Target, a bacterial HIT domain-containing protein: MSTLIHQRVEMARAGENPSVVCRLPSGWAVLGDTQVTPGYTILLSDPVVLDLNALSLEERVVYLRDMSIIGDALLEVTGAMLINYETLGNSERALHTHIVPRYADEPDEQRRGPIWMSDTSKTPKFDLERDRELMDRIAQAIQKRLNSLETHS

Starting binder, a 124-residue nanobody (VHH): QVQLVESGGGLVQAGGSLRLSCAASRRTSDFFAIAWFRQAPGKEREFVAKILLSFNATTYGDSVKGRFTISRDNAEYLVYLQMDSLKPEDTAVYYCAAQESELIPSNNDDYDYWGQGTQVTVSS

Co-folded model of the target and the binder:
């Protein structure tokens, strides 16, 4: 069949993906299944394509803009010091970007590299009831910025 | 259908060395991460080491840094844990675990596949 990304996008389109934060022009913002840091979000490309280079330049610009808008929203909503953007695909061969808030109070060993290098085996899983308020705040912050694009002058 | 089988455990004198192997039923490069964990009786499972196959990058728990080395055999079917300067505190059942995807459904564990474990006993 297809990748896990394909499945998650299909669920999002059907209104059946509980981790969806909101839709953006290039795809879906979803909370990550393991909240490796609070607010960890993923941009899932819709339509689903192999990687960034499978997008036309015009499509790619929209994707990268959407990616950064999510990052700005996370900075506003969380106490994050900065955002890591990780567009990989070695394991899941479909375009998605990890948008990982990083915090000043992270343990020193964790702060020094990509979050995946640390022990994430005890981090909390996504939980709709616990995470709903945060998701709503992120969605609102994203929508504000998308609206600003329409009225920016 | 992924199977992980650990081997190489046993009894060793303090200060000695052992090498554990994790044999996977698929190429190790097909996974996002492969890790070693350990659990001593009455204690919680402890992270030991992991390798992120996409980056060929390694990470170690604080208690084993400088003494243990995780490695793999050139994208074949084995991941190793070289354990040097062993201490009695290293006595535990050691488990190999594999994470297939960086995207794990919320109702699953972070590691999708686990081996049966191999006992390491370090005598003083």
């Amino acid at each position: 069949m297809s990748t896990l990304i394909h499945q998650r996008v299909e669920m999002a389109r059907a209104g059946e993906n509980p981790s969806v934060v909101c839709r953006l022009p290039s795809g879906w913002a979803v909370l990550g299944d393991t909240q490796v840091t609070p607010g960890y979000t993923i941009l899932l490309s819709d339509p689903v394509v192999l990687d960034l280079n499978a997008l036309s330049l015009e499509e790619r610009v929209v994707y990268l803009r959407d990616m950064s808008i999510i990052g700005d929203a996370l900075l506003e909503v969380t106490g994050a010091m900065l955002i890591n953007y990780e567009t990989l695909g070695n394991s899941e061969r479909a375009l998605h970007t990890h948008i990982v808030p990083r915090y000043a109070d992270e343990p020193d060993e964790q702060r020094r590299g990509p979050i995946w290098m640390s022990d994430t085996s005890k981090t909390p899983k996504f939980d709709l009831e616990r995470d709903r308020e945060l998701m709503d705040r992120i969605a609102q912050a994203i929508q504000k910025r998308l609206n600003s694009l329409e009225t920016h002058s | 259908q992924v199977q992980l089988v650990e081997s190489g455990g046993g009894l060793v004198q303090a200060g000695g060395s052992l090498r554990l192997s994790c044999a996977a039923s698929r190429r190790t490069s097909d996974f996002f991460a492969i890790a070693w964990f350990r659990q001593a009786p009455g204690k919680e499972r402890e992270f030991v080491a992991k390798i992120l196959l996409s980056f060929n990058a390694t990470t170690y728990g604080d208690s084993v840094k400088g003494r243990f080395t995780i490695s793999r055999d050139n994208a074949e079917y084995l991941v190793y844990l070289q354990m040097d300067s062993l201490k009695p505190e290293d006595t535990a059942v050691y488990y190999c675990a594999a994470q297939e995807s960086e995207l794990i459904p919320s109702n699953n564990d972070d590691y999708d596949y686990w081996g049966q474990g191999t006992q390491v006993t370090v005598s003083s």

Residues are numbered sequentially along each chain, not by an antibody scheme. The binder's CDR3 lay against the target's N-terminal helix (Leu4, Ile5), a strand bearing His96 and His98, and loops around Thr34 and Glu92. CDR2 and the framework met the target loop running from Trp116 to Lys125.

Nothing was measured in a laboratory: all structures and outcomes were computed. Each variant was built on and compared with the reference, the best design up to that point.

## Variant 1

F31Y/K50Q/S101V greatly reduced predicted binding. The binder's Lys50 had hydrogen-bonded to the target backbone at Trp116 and Ser118, and its Ser101 to the target's Glu92, while Phe31 only grazed the surface. Glutamine is shorter than lysine and valine lacks a hydroxyl, so either could have cost bonds. The variant could not be placed reliably, and no replacement could be singled out.

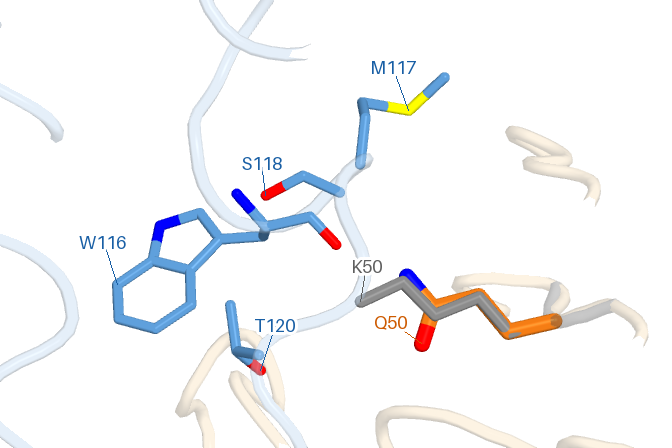
K50Q laid onto the reference pose near Trp116, Met117 and Ser118, with the old side chain gray, the new one orange and target residues blue. Dashes in these pictures mark polar contacts in a single prediction; some don't hold up in repeat predictions, and the text doesn't count them.

## Variant 2

With D110L, predicted binding was reduced. Asp110 in CDR3 had formed a hydrogen bond with the target's Thr34 and a salt bridge with its Lys125. Leucine can make neither, which probably explains why no dependable pose emerged.

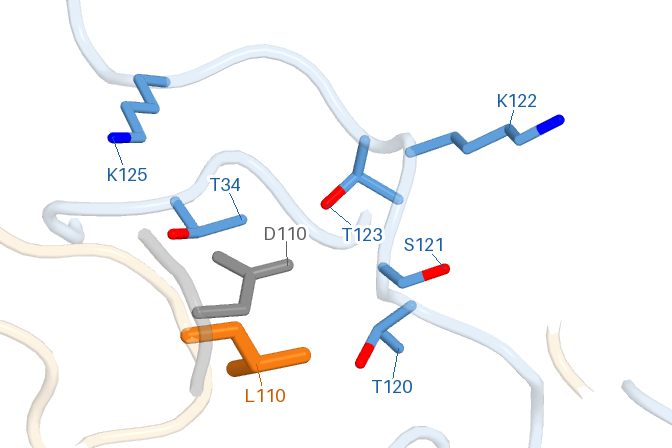
D110L beside the target's Thr34 and Lys125.

## Variant 3

Predicted binding fell with F31Y/P105L/S106G. In CDR3, Pro105 had brushed the target's Leu4, Arg8 and Asp33, and Ser106 had rested on Asp33. Removing proline and adding glycine may have loosened the loop, but the pose was uncertain and the three effects could not be separated.

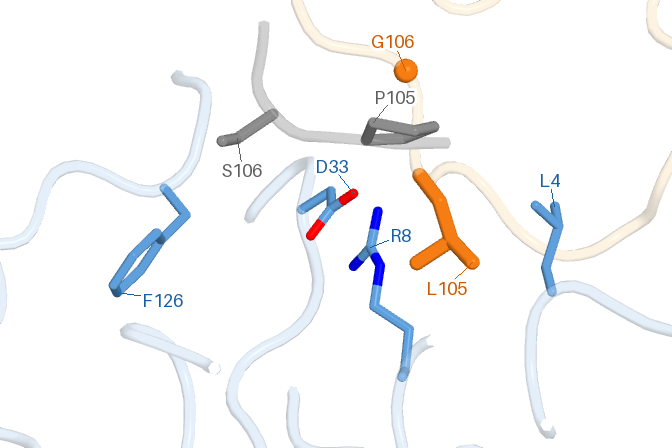
P105L and S106G near the target's Leu4, Arg8 and Asp33.

## Variant 4

P105M alone reduced predicted binding and gave no trustworthy pose. The proline's slight contacts explained little of this. Its ring restricts the backbone, so it may have mattered mainly for the shape of CDR3.

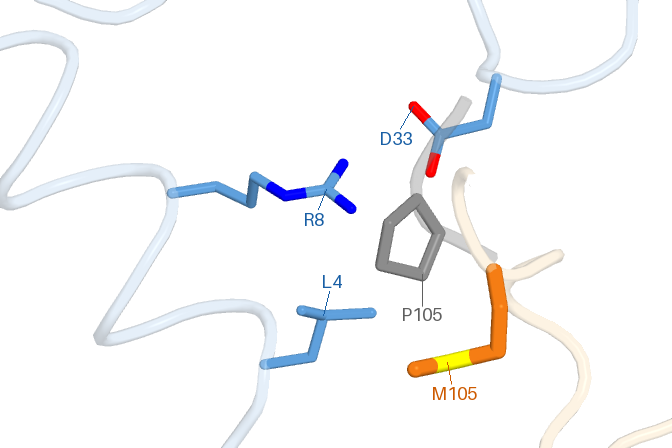
P105M with target residues Leu4, Arg8 and Asp33.

## Variant 5

F32Y caused a large reduction in predicted binding. Phe32 in CDR1 had lain against the target's Trp116, and the variant had no reliable placement. Tyrosine adds only a hydroxyl, which suggested little tolerance for altered size or polarity here.

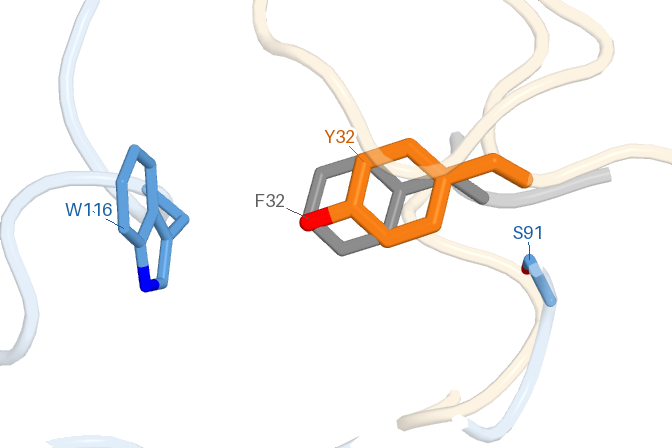
F32Y next to the target's Ser91 and Trp116.

## Variant 6

Predicted binding dropped sharply with T59F. Thr59 in CDR2 had both packed against the target's Met117 and hydrogen-bonded to its backbone. Phenylalanine lacks the hydroxyl and is much bulkier, and either difference might account for the loss of a well-defined pose.

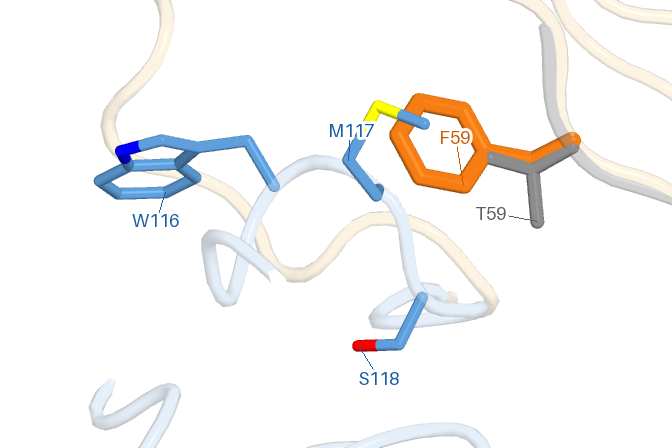
T59F laid onto the reference pose beside the target's Trp116, Met117 and Ser118.

## Variant 7

L52W/A57L/D110E strongly reduced predicted binding, leaving the pose unresolved. In CDR2, Leu52 had covered the target's Trp116 and Met117, and Ala57 had also met Met117. Larger residues may have crowded that patch, while glutamate at 110 kept the charge but may have overreached the target's Thr34 and Lys125.

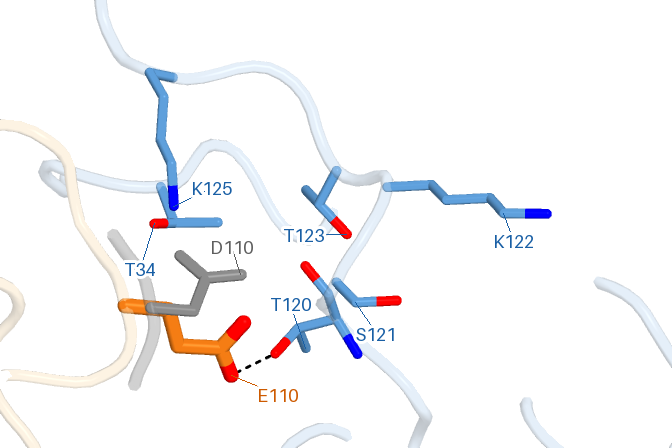
D110E near the target's Thr34 and Lys125.

## Variant 8

N107H reduced predicted binding. Asn107 in CDR3 had no consistent contact with the target, and the histidine variant could not be positioned with confidence, so contacts offered no explanation.

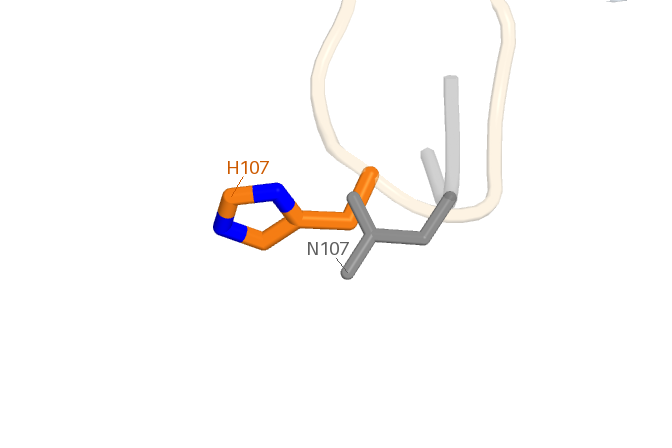
N107H, with no target residue close enough to be drawn.

## Variant 9

E100R/L103F/N108E improved predicted binding and became the reference. All three positions lay in CDR3. Leu103 had contacted the target's Leu4, Ile5, Glu92 and His96, whereas Phe103 kept the first two and reached Arg8, Ile42 and Leu44, a largely hydrophobic pocket suited to an aromatic ring. Glu108 traded the asparagine's backbone hydrogen bond to the target's Lys125 for one to Ser121 and a salt bridge with Lys122. Arg100, like the glutamate before it, touched the target only lightly.

Elsewhere, the binder's Arg45 gained a backbone hydrogen bond to the target's Lys122 and its Asn107 settled against Thr34, while its Lys50 stopped packing on Met117. The gain could not be assigned to one replacement.

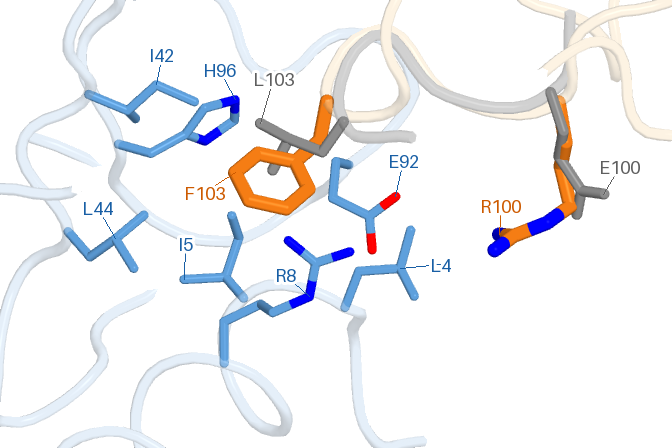
L103F and E100R among the target's Leu4, Ile5, Arg8, Ile42, Leu44 and Glu92.

## Variant 10

With N107S, predicted binding was greatly reduced. In the new reference, Asn107 lay against the target's Thr34 and Lys125 and hydrogen-bonded to the backbone of Thr123. Serine was perhaps too short to fill this space, though no reliable pose was available to show it.

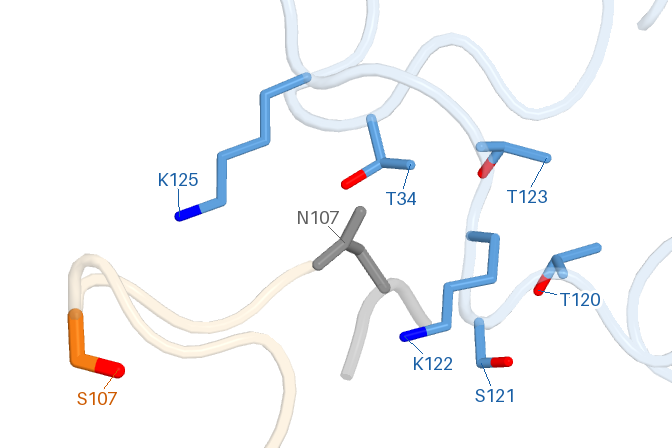
N107S laid onto the reference pose near the target's Thr34, Thr123 and Lys125.

## Variant 11

F32V also reduced predicted binding severely, with no credible placement. The binder's Phe32 now only skimmed the target's Ser91 and Trp116, too little to explain the loss. Since tyrosine had also fared poorly, phenylalanine may have supported the binder's own loop structure.

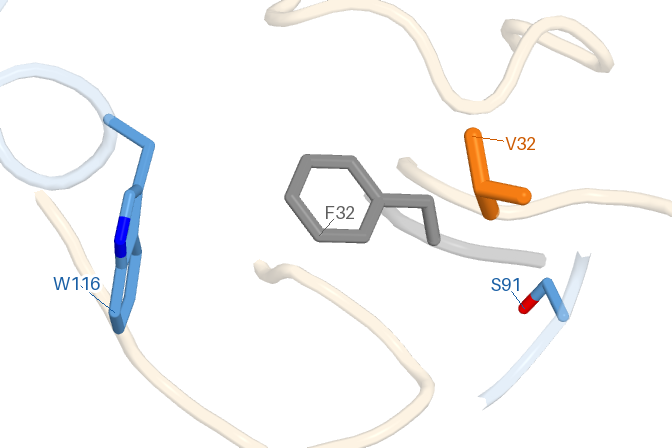
F32V beside the target's Ser91 and Trp116.

## Variant 12

A large fall in predicted binding followed R100P/E102D/P105F. The binder's Glu102 had hydrogen-bonded to the target backbone from Gly89 to Ser91 and to the Ser91 side chain, a network that the shorter aspartate might not reach. Adding one proline and removing another, which had rested on the target's Thr34, could also have reshaped CDR3. The pose was too uncertain to distinguish these causes.

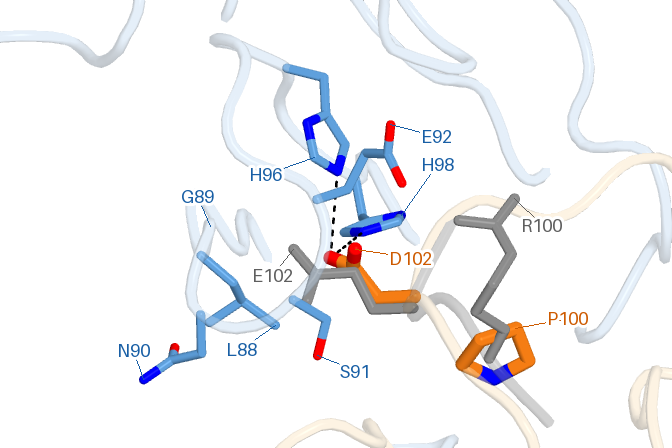
E102D and R100P with the target's Leu88 to Glu92, His96 and His98.

## Variant 13

S106G improved predicted binding and was carried forward. Ser106 had hydrogen-bonded to the target's Thr120, and Gly106 did so through its backbone. The binder's Glu102 also gained packing against the target's Glu92 and a hydrogen bond to His96. Glycine may have let CDR3 seat more closely. It had also appeared in variant 3, but on the earlier reference and alongside two other replacements.

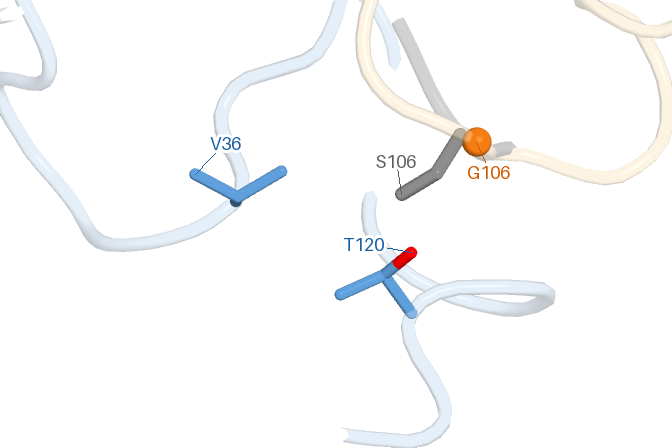
S106G near the target's Val36 and Thr120.

## Variant 14

Predicted binding was improved by N107H, which joined the reference. His107 gave up the asparagine's hydrogen bond to the target's Thr123, but kept contact with Thr34 and Lys125 and extended to Ser121 and Lys122. The binder's Glu108 also packed against Lys122. The same replacement had been unfavorable in variant 8, so the ring probably helped only once other CDR3 changes had brought this position against the target.

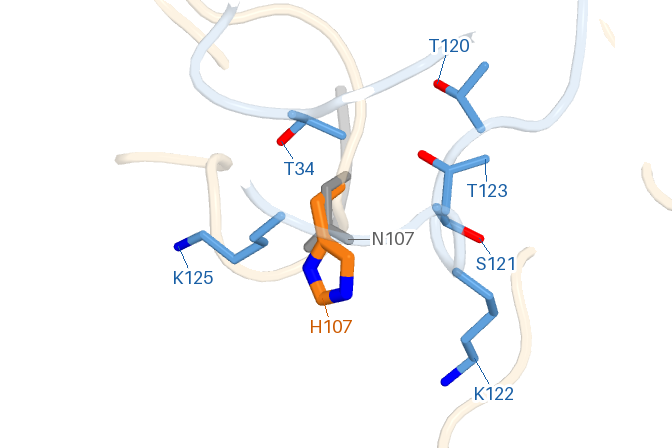
N107H among the target's Thr34, Ser121, Lys122 and Lys125.

## Variant 15

E108H markedly reduced predicted binding. Glu108's salt bridge with the target's Lys122 and backbone bond with Ser121 gave way to a backbone hydrogen bond from His108 to Lys125. The binder's Gly106 lost its bonds to the target's Thr120 and Ser121, and its Ile104 left Asp33, although its Ser101 gained packing on Glu92. Losing the acidic anchor apparently shifted this stretch of CDR3.

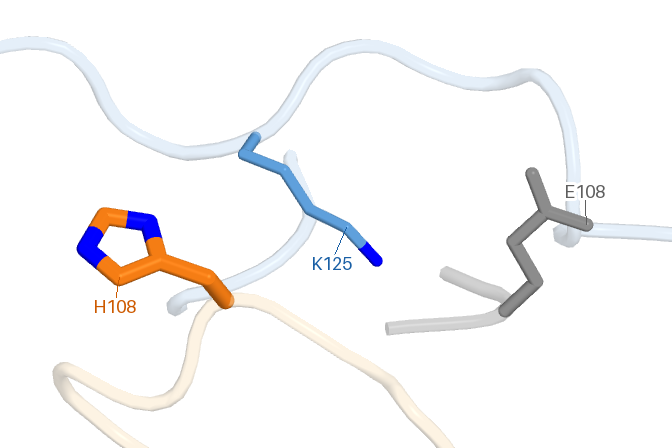
E108H near the target's Lys125, with the old binder laid onto the new pose.

## Variant 16

With E108D, predicted binding was again greatly reduced, and no dependable pose was found. Aspartate kept the negative charge but was one carbon shorter. Position 108 thus seemed to need reach as well as charge, to pair with the target's Lys122 while its backbone bonded to Ser121.

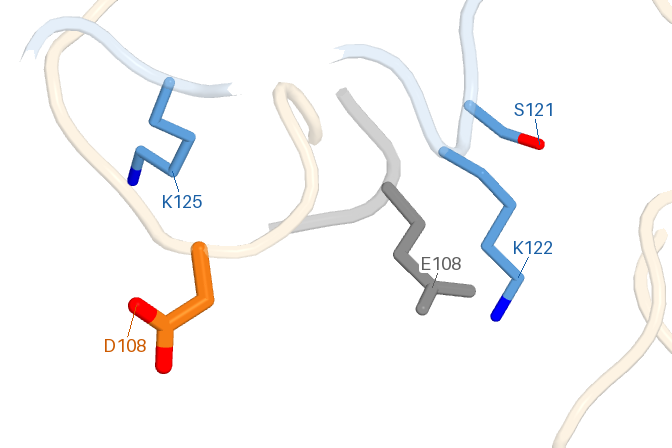
E108D laid onto the reference pose near the target's Ser121, Lys122 and Lys125.

## What the predictions favored

The best design was variant 14, carrying E100R/L103F/S106G/N107H/N108E. Its modelled interface was confident, and its predicted binding was greatly improved over the start.

Final sequence: QVQLVESGGGLVQAGGSLRLSCAASRRTSDFFAIAWFRQAPGKEREFVAKILLSFNATTYGDSVKGRFTISRDNAEYLVYLQMDSLKPEDTAVYYCAAQRSEFIPGHEDDYDYWGQGTQVTVSS

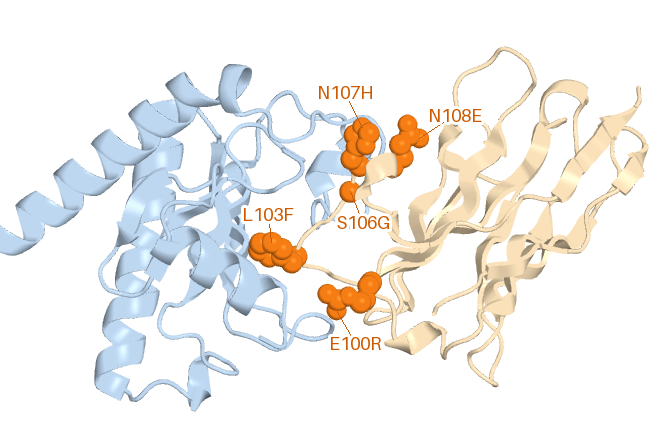
The final complex, with the target pale blue, the binder pale orange and side chains that differ from the start as orange spheres.

The predictions favored an interface led by CDR3. The binder's Phe103 filled the hydrophobic pocket at the target's Leu4, Ile5, Ile42 and Leu44, its Glu102 bonded to the Gly89–Ser91 loop and His96, and its Arg100 paired with Glu92, though none of these was tested alone. Single replacements supported glutamate at 108 and aspartate at 110, opposite the target's Lys122 and Lys125, and, in the remodelled loop, glycine at 106 and histidine at 107. In CDR2, the hydrogen-bond donors Lys50 and Thr59 held the target backbone from Trp116 to Ser118.

The predictions argued against removing either acid at 108 or 110, shortening side chains at 107 or 108, adding bulk to CDR2 opposite the target's Met117, and replacing the binder's Phe32 or Pro105, despite their modest contacts.